# A minibinder against a Bacteroidota glutaredoxin

The surface covered by this 65-residue minibinder took in the N-terminus of a Bacteroidota glutaredoxin, part of its β-sheet, a loop and neighbouring helices. It offered hydrophobic side chains alongside hydroxyls, backbone groups and charges.

Target sequence: MRTTENEILVYYNPEQNTARQVLAYARSLVSHVHEVEYHKTRFSTTIWRHILDMLGEPDPKSLLNKAHPFYREHLKGRDFNREDILNIIIRNPDIIRAPIAIRGKRAVFCENPTDILRLGAVAA

Starting binder: MSRIIDRIYRLARRVSREISADPSISRDEAFLRLQDELIEEDPDGDITFRDIFRLKRLFEEVFNQ

Computed backbone of the complex, before any changes:
């Protein structure tokens, strides 16, 4: 899974405070930005495994907002395998704690809007 | 590219027929299945996110017929 180097994909919830800033930074880096809202497009577990690899995050629990009521009520203190967590993410994407940006085969978890600028660093 | 496009179209039509035959299958679940089927036959990793969005667009077009 990838984009071209002239494209950034931003996977996000438009209700997040940081969403506008992440998208604005993405538009400054490339000519084409895929603005993909969590609720309008869901990715399969196979695609999520690729996303985790690009993020360098082997444990999908690392993506979750542990303060979210859904996490606290249903996930906290329980043992779920990797596939269970991915299926939960797919069906409940609001528990993802920050936008995810993808360029080429690189991805960043944009906890701060400026984190996306790491995709601007060209290995040349 | 036309080879990937032909695969996308055939997958979208087949799954659309399966949903028509079994209304318990949700549109969202069918699209997740389509993504996996498209990627499963791509050992070289040539499938891009743009191909996934094209799959979605064609699936929605076929599904609404």
């Amino acid at each position: 899974m990838r984009t071209t180097e002239n494209e950034i994909l931003v996977y996000y919830n438009p209700e997040q405070n940081t969403a506008r800033q992440v998208l604005a930074y993405a538009r400054s880096l490339v000519s084409h930005v895929h603005e993909v809202e969590y609720h309008k497009t869901r990715f399969s577990t196979t695609i999520w495994r690729h996303i985790l690899d690009m993020l360098g995050e082997p444990d999908p629990k690392s993506l979750l907002n542990k303060a979210h009521p859904f996490y606290r009520e249903h996930l906290k203190g329980r043992d779920f395998n990797r596939e269970d967590i991915l299926n939960i993410i797919i069906r409940n994407p609001d528990i993802i704690r920050a936008p995810i940006a993808i360029r080429g085969k690189r991805a960043v978890f944009c906890e701060n809007p400026t984190d996306i600028l790491r995709l601007g660093a060209v290995a040349a | 590219m036309s080879r990937i496009i032909d695969r996308i179209y055939r997958l979208a039509r087949r799954v659309s027929r399966e949903i028509s035959a079994d209304p318990s299958i949700s549109r969202d679940e069918a699209f997740l299945r389509l993504q996996d089927e498209l990627i499963e036959e791509d050992p070289d990793g040539d499938i891009t996110f743009r191909d996934i969005f094209r799959l979605k667009r064609l699936f929605e077009e076929v599904f609404n017929q």

The binder met this surface with its second and third helices and the loop between them. Each variant was compared with the incumbent, the best design up to that point. All structures, and the effects of all substitutions, were computed rather than measured.

## 1. D36N and F49G

At first pass, D36N with F49G was predicted to hurt binding severely. Binder Asp36 had hydrogen-bonded to target Ser44 and Thr46, while binder Phe49 lay among target Met1, Leu9, Phe43, Ile47, Ile51, Met54 and Ile102. Glycine would leave that hydrophobic pocket empty, but the variant could not be placed reliably, so its contacts were unknown.

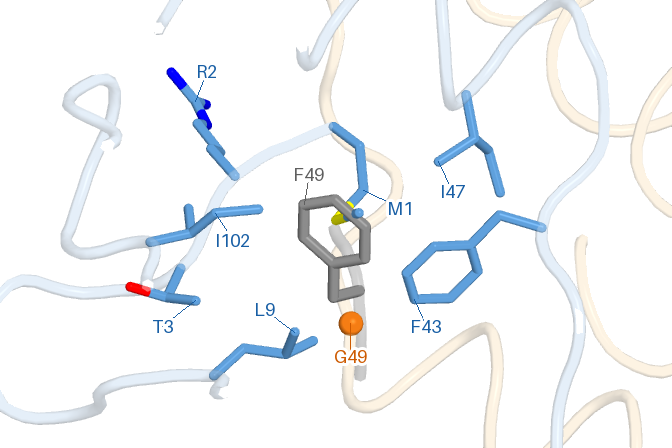
F49G, with the old side chain gray, the new residue orange and target residues, including Leu9, Phe43 and Ile102, blue. Dashes in these pictures mark polar contacts in a single prediction; a bond that most other predictions lack is treated as absent in the text.

## 2. I47A and F53L

The I47A/F53L variant was expected to leave the binder about as able to bind. Alanine in the binder's loop only grazed target Met1. Leucine in the third helix kept target His34 and Val36 but gave up Leu9 and Phe43, which suggested that the ring's longer reach was dispensable.

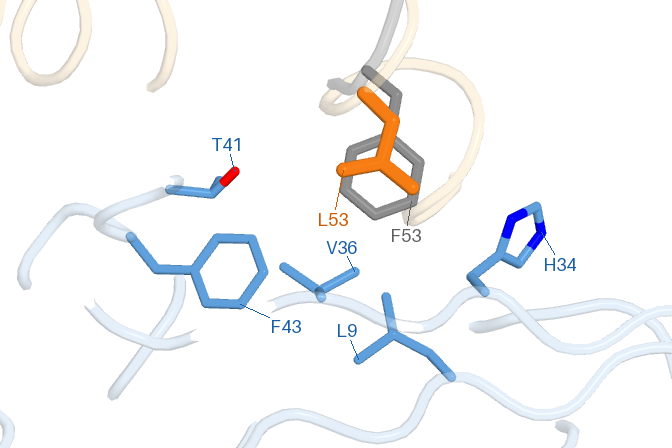
F53L beside target Leu9, His34, Val36 and Phe43.

## 3. F49L and F53W

In predicted binding, the F49L/F53W variant was greatly impaired. Both binder phenylalanines had touched target Leu9 and Phe43. Shrinking one while enlarging the other may have spoiled their joint fit, but no dependable model of the complex emerged to show how.

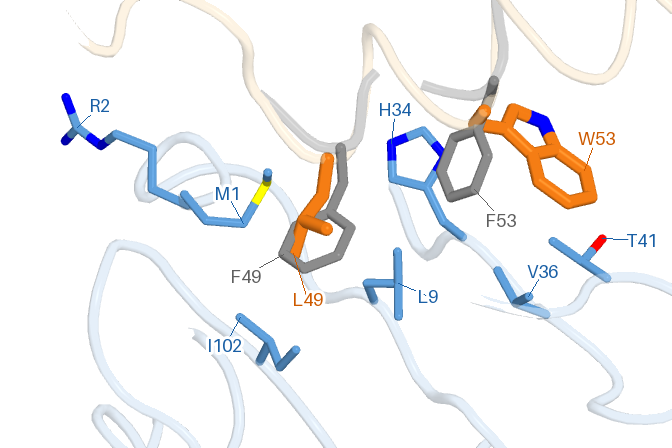
F49L and F53W near target Met1, Leu9, His34 and Val36.

## 4. D28L and F53L

D28L with F53L seemed, in the model, to help binding. Binder Asp28, in the second helix, had made no steady contact, whereas leucine rested against target Arg42, whose long side chain offers some nonpolar surface. Binder Leu53 again met target His34 and Val36. The neutral result of variant 2 pointed toward Leu28 as the cause, without isolating it. This variant became the incumbent.

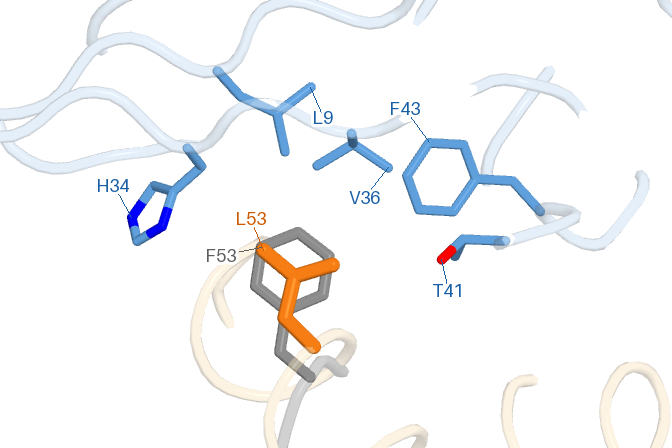
F53L with target Leu9, His34, Val36 and Phe43.

## 5. Q35L and R50E

The Q35L/R50E variant was predicted to be less able to bind. Binder Leu35 preserved glutamine's packing but could not replace its hydrogen bonds to the backbone of target Arg42 and Ser44. Binder Glu50 turned a salt bridge with target Glu7 into a meeting of like charges. Either change could account for the decline.

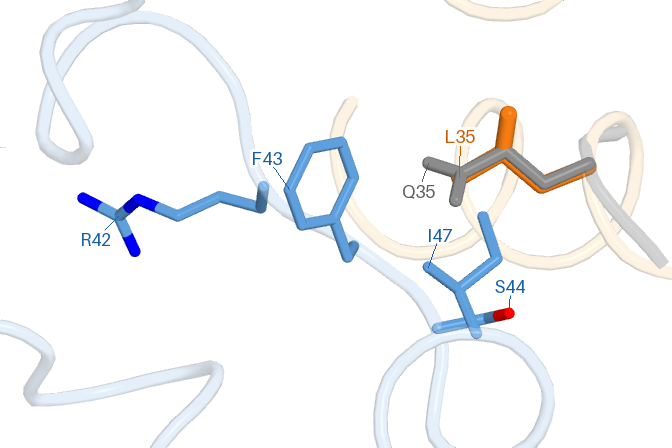
Q35L against target Arg42, Phe43, Ser44 and Ile47.

## 6. D36A and F49L

In modelled binding, the D36A/F49L variant was impaired. Binder Ala36 forfeited the hydrogen bonds to target Ser44 and Thr46. Binder Leu49 stayed in the pocket but no longer reached target Ile47, Ile51 or Met54. Both substitutions thus loosened the hold on the same target helix, a plausible source of the loss.

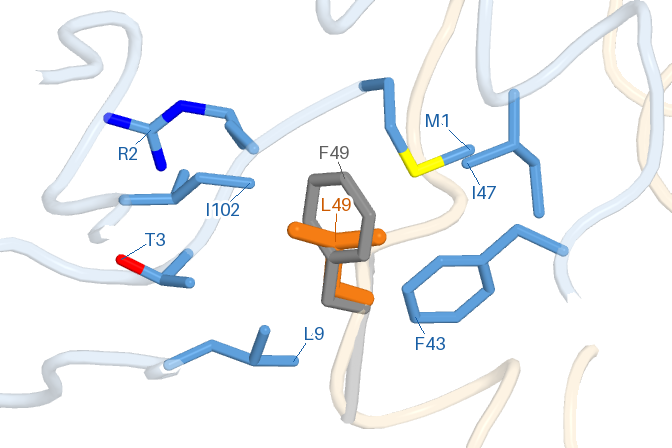
F49L among target Met1, Leu9, Phe43, Ile47 and Ile102.

## 7. R50K, I52W and L53H

Together, R50K, I52W and L53H were computed to hurt binding. Binder Lys50 kept the salt bridge to target Glu7, Trp52 exchanged target Ile47 for Thr41, and His53 hydrogen-bonded to target His34 but left Val36. Elsewhere, binder Glu29 lost its salt bridge to target Arg91, and binder Phe49 lost target Ile51 and Met54, suggesting that the binder had shifted in its seat.

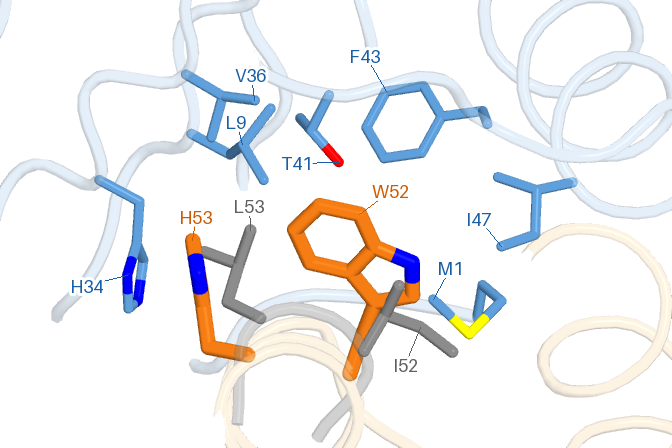
I52W and L53H near target His34, Val36, Thr41, Phe43 and Ile47.

## 8. F31W, D44R and E61A

The F31W/D44R/E61A variant was expected to be better able to bind. Binder Phe31 had only brushed target Thr41 and Arg42; tryptophan, whose ring carries an NH donor, hydrogen-bonded to the Arg42 backbone. Binder positions 44 and 61 had no steady contact before or after. The new bond was the most visible explanation, although the altered charge may have contributed. All three substitutions were carried forward.

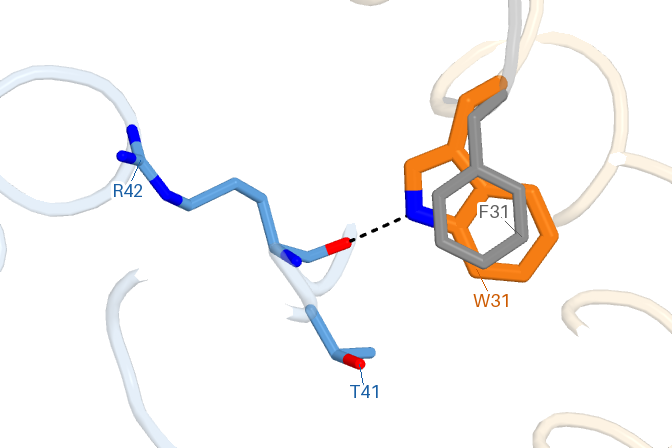
F31W beside target Thr41 and Arg42.

## 9. W31Q and F49V

Predicted binding of the W31Q/F49V variant was severely impaired. Binder Gln31 did not keep the bond to the backbone of target Arg42. Binder Val49 retained its main-chain hydrogen bond with target Arg2 but lost Phe43, Ile47, Ile51, Met54 and Ile102. Valine, though hydrophobic, was probably too short for the pocket.

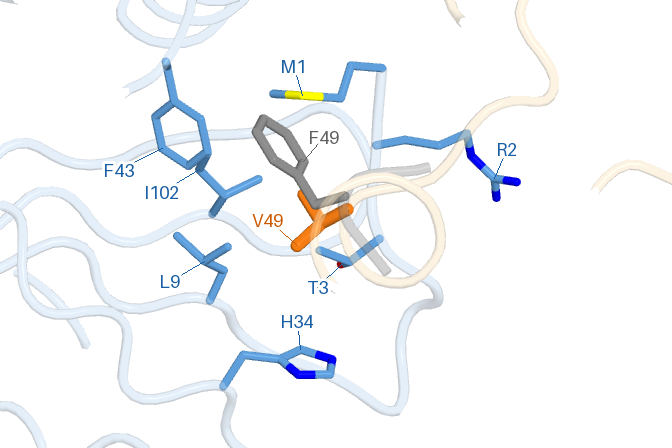
F49V among target Met1, Leu9, His34, Phe43 and Ile102.

## 10. I39L and I47V

I39L with I47V appeared to help computed binding. Binder Leu39 kept isoleucine's contacts with target Thr46 and Ile47 and added Met1, from which the smaller binder Val47 largely withdrew. Branching farther from the backbone may have suited position 39, but this modest exchange did not clearly explain the gain. The variant became the incumbent.

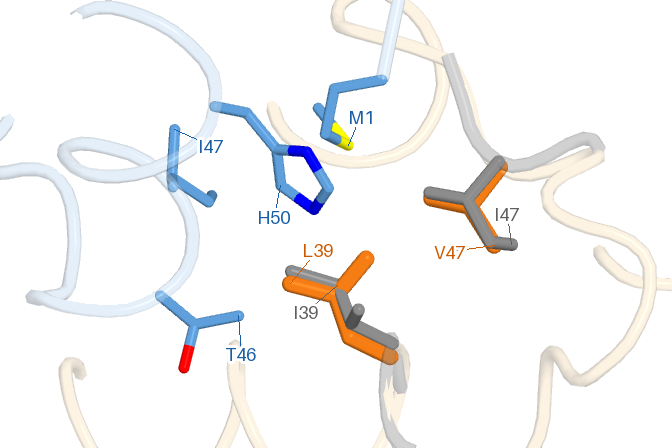
I39L and I47V near target Met1, Thr46, Ile47 and His50.

## 11. E29D, N64D and Q65A

The E29D/N64D/Q65A variant was predicted to bind about as well as the incumbent, which stayed in place. Binder Asp29, though shorter than glutamate, still formed the salt bridge to target Arg91. The binder's last two residues made no lasting contact in either form.

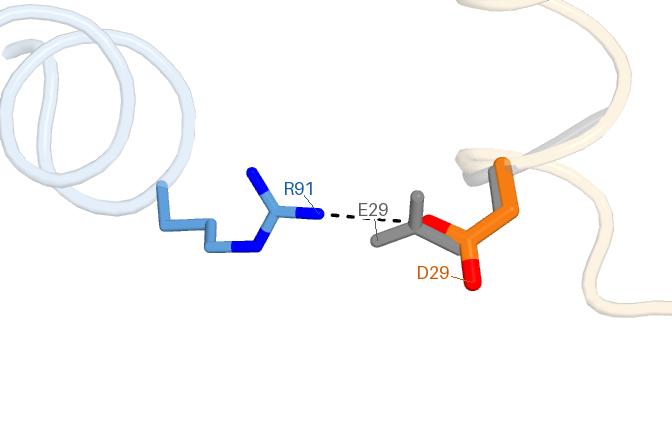
E29D opposite target Arg91.

## 12. D6R, L34A and K56Q

In modelled binding, the D6R/L34A/K56Q variant was essentially unchanged. Binder Gln56 kept lysine's hydrogen bond to the backbone of target Lys40 and added a hydrogen bond and packing with Thr41, to no evident net benefit. Binder positions 6 and 34 did not steadily engage the target.

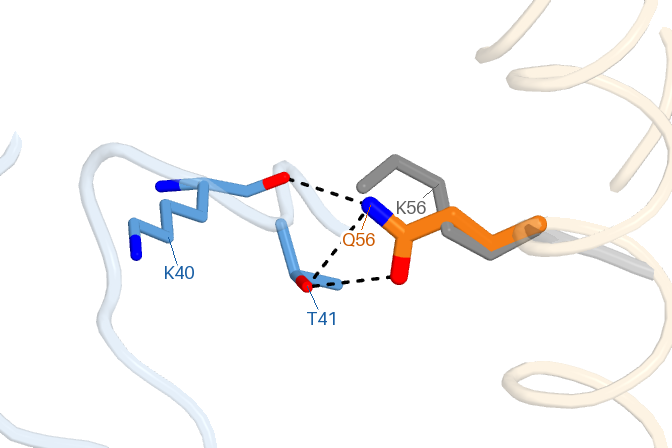
K56Q beside target Lys40 and Thr41.

## 13. V47P and F49D

V47P with F49D was predicted to hurt binding greatly. Proline, like valine, only skimmed the target's N-terminus. Binder Asp49 gave up most of the ring's hydrophobic contacts and brought a negative charge near target Glu7, both probably costly. Its new hydrogen bond to target His34 did not compensate, nor did a salt bridge from binder Asp46 to target Arg2.

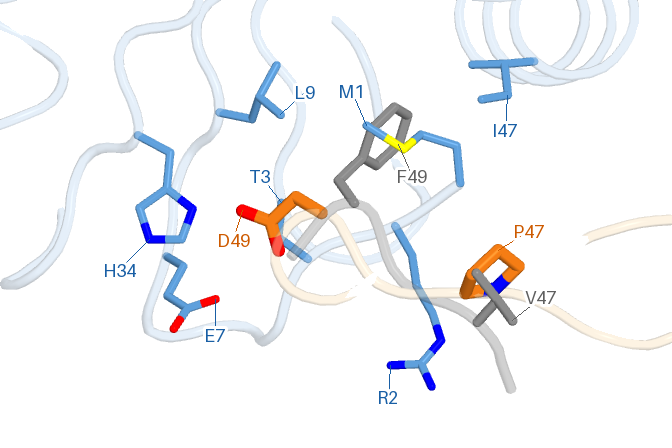
F49D and V47P near target Met1, Arg2, Glu7, Leu9 and His34.

## 14. R54Q and K56E

The R54Q/K56E variant was expected to leave the binder about as able to bind. Binder position 54 had no steady partner, and Glu56 traded the hydrogen bond to the backbone of target Lys40 for one to Thr41. This edge of the interface apparently tolerated even a reversal of charge.

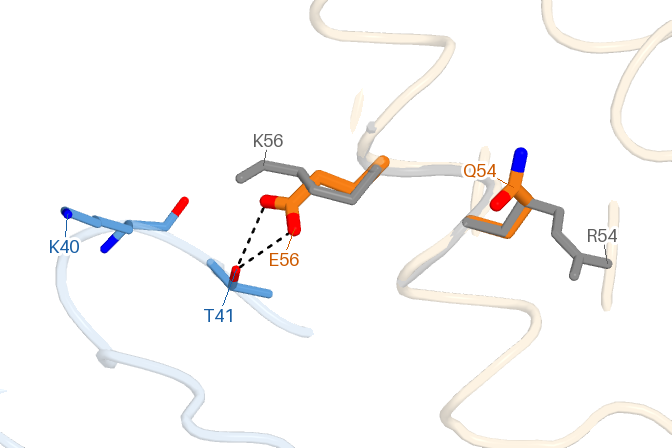
K56E and R54Q with target Lys40 and Thr41.

## 15. D46E and K56Q

Computed binding of the D46E/K56Q variant was much the same. Binder Gln56 again bonded to both target Lys40 and Thr41, while neither acid at binder position 46 held a contact. An extra hydrogen bond may yield little where water can satisfy the same groups.

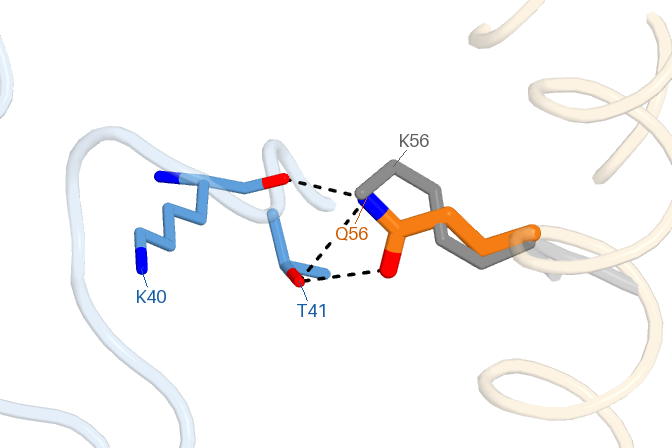
K56Q next to target Lys40 and Thr41.

## 16. E29D and L53N

E29D with L53N seemed neutral for predicted binding. The salt bridge to target Arg91 survived, and binder Asn53 kept target His34 while losing Val36. Some packing by binder Phe49 and Ile52 also lapsed, yet position 53 did not appear to require a hydrophobic side chain.

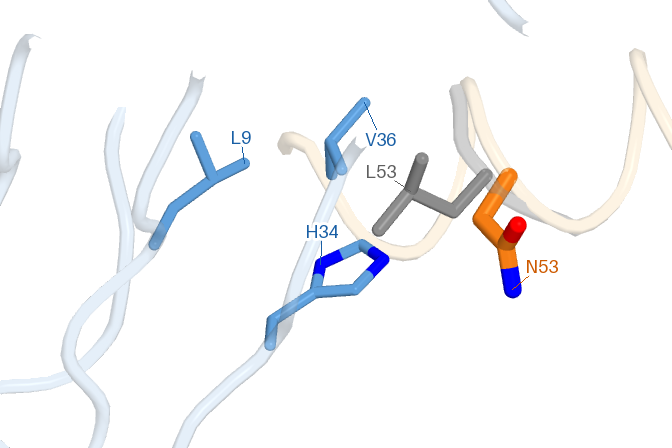
L53N beside target Leu9, His34 and Val36.

## 17. F49Y and K56R

The F49Y/K56R variant was modelled as about equally able to bind. Binder Tyr49 reproduced phenylalanine's contacts except that with target Ile51, and binder Arg56 kept the bond to the backbone of target Lys40 while touching Thr41. Retaining the aromatic ring probably kept the pocket filled.

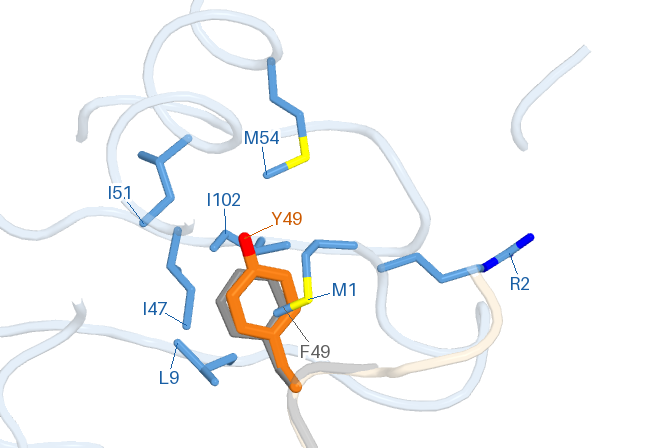
F49Y among target Leu9, Ile47, Ile51, Met54 and Ile102.

## 18. L28M and L53N

In predicted binding, the L28M/L53N variant was effectively unchanged. Binder Met28 made only glancing contact with target Arg42 and Arg91, and binder Asn53 again held target His34 without Val36. Leucine's closer fit against the target's Arg42 therefore seemed inessential.

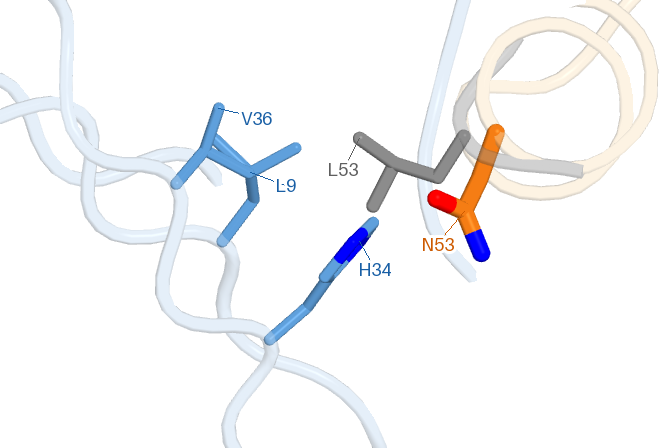
L53N with target Leu9, His34 and Val36.

## 19. L28G and I52T

L28G with I52T was computed to hurt binding. Binder Gly28 lost the contact with target Arg42, and binder Thr52 scarcely reached target Phe43 and Ile47, on which isoleucine had rested. Lost nonpolar contact, glycine's tendency to destabilize helices, or both could have been responsible.

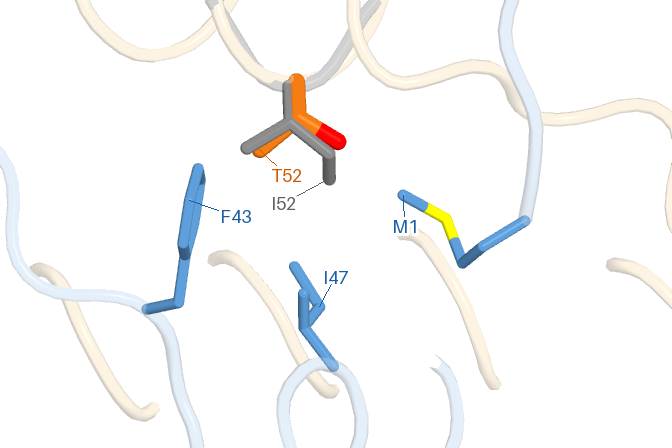
I52T near target Met1, Phe43 and Ile47.

## The resulting design and the target's preferences

The best design was variant 10, which carried D28L, F31W, I39L, D44R, I47V, F53L and E61A. It was predicted to bind far better than the starting binder, through a confidently modelled interface.

Final sequence: MSRIIDRIYRLARRVSREISADPSISRLEAWLRLQDELLEEDPRGDVTFRDILRLKRLFEAVFNQ

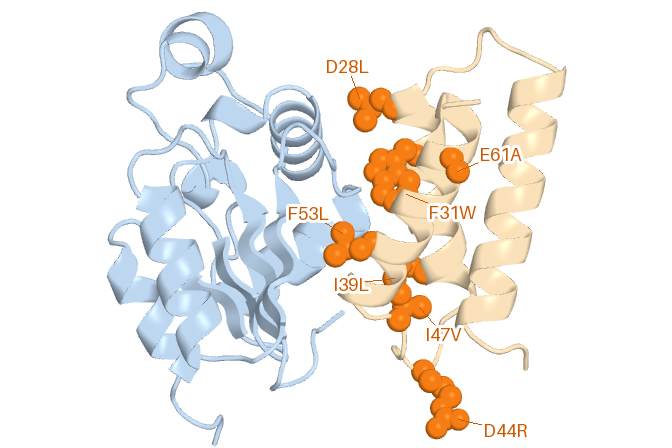
The whole final complex, with the target pale blue, the binder pale orange and side chains that differ from the start as orange spheres.

Because substitutions always came in groups, the preferences of single positions remained inferences. The predictions most consistently favored an aromatic ring, phenylalanine or tyrosine, at binder position 49, in the pocket lined by target Leu9, Phe43, Ile47, Met54 and Ile102. Around it they favored the binder's hydrophobic Leu39 and Ile52, with Leu28 or Met28 near target Arg42 and Trp31 bonding to that residue's backbone.

The favored designs also kept binder Gln35 and Asp36 as hydrogen-bond partners for the target's stretch from Arg42 to Thr46, an acid at position 29 opposite target Arg91, and Arg50 opposite target Glu7. Binder position 56 accepted varied polar side chains, and position 53 accepted phenylalanine, leucine or asparagine.

The predictions argued against smaller or charged residues at binder position 49, negative charge near target Glu7, and removal of the hydrogen-bonding groups at binder positions 35 and 36. Glycine at 28, tryptophan or threonine at 52, and tryptophan or histidine at 53 likewise appeared only in variants expected to bind less well.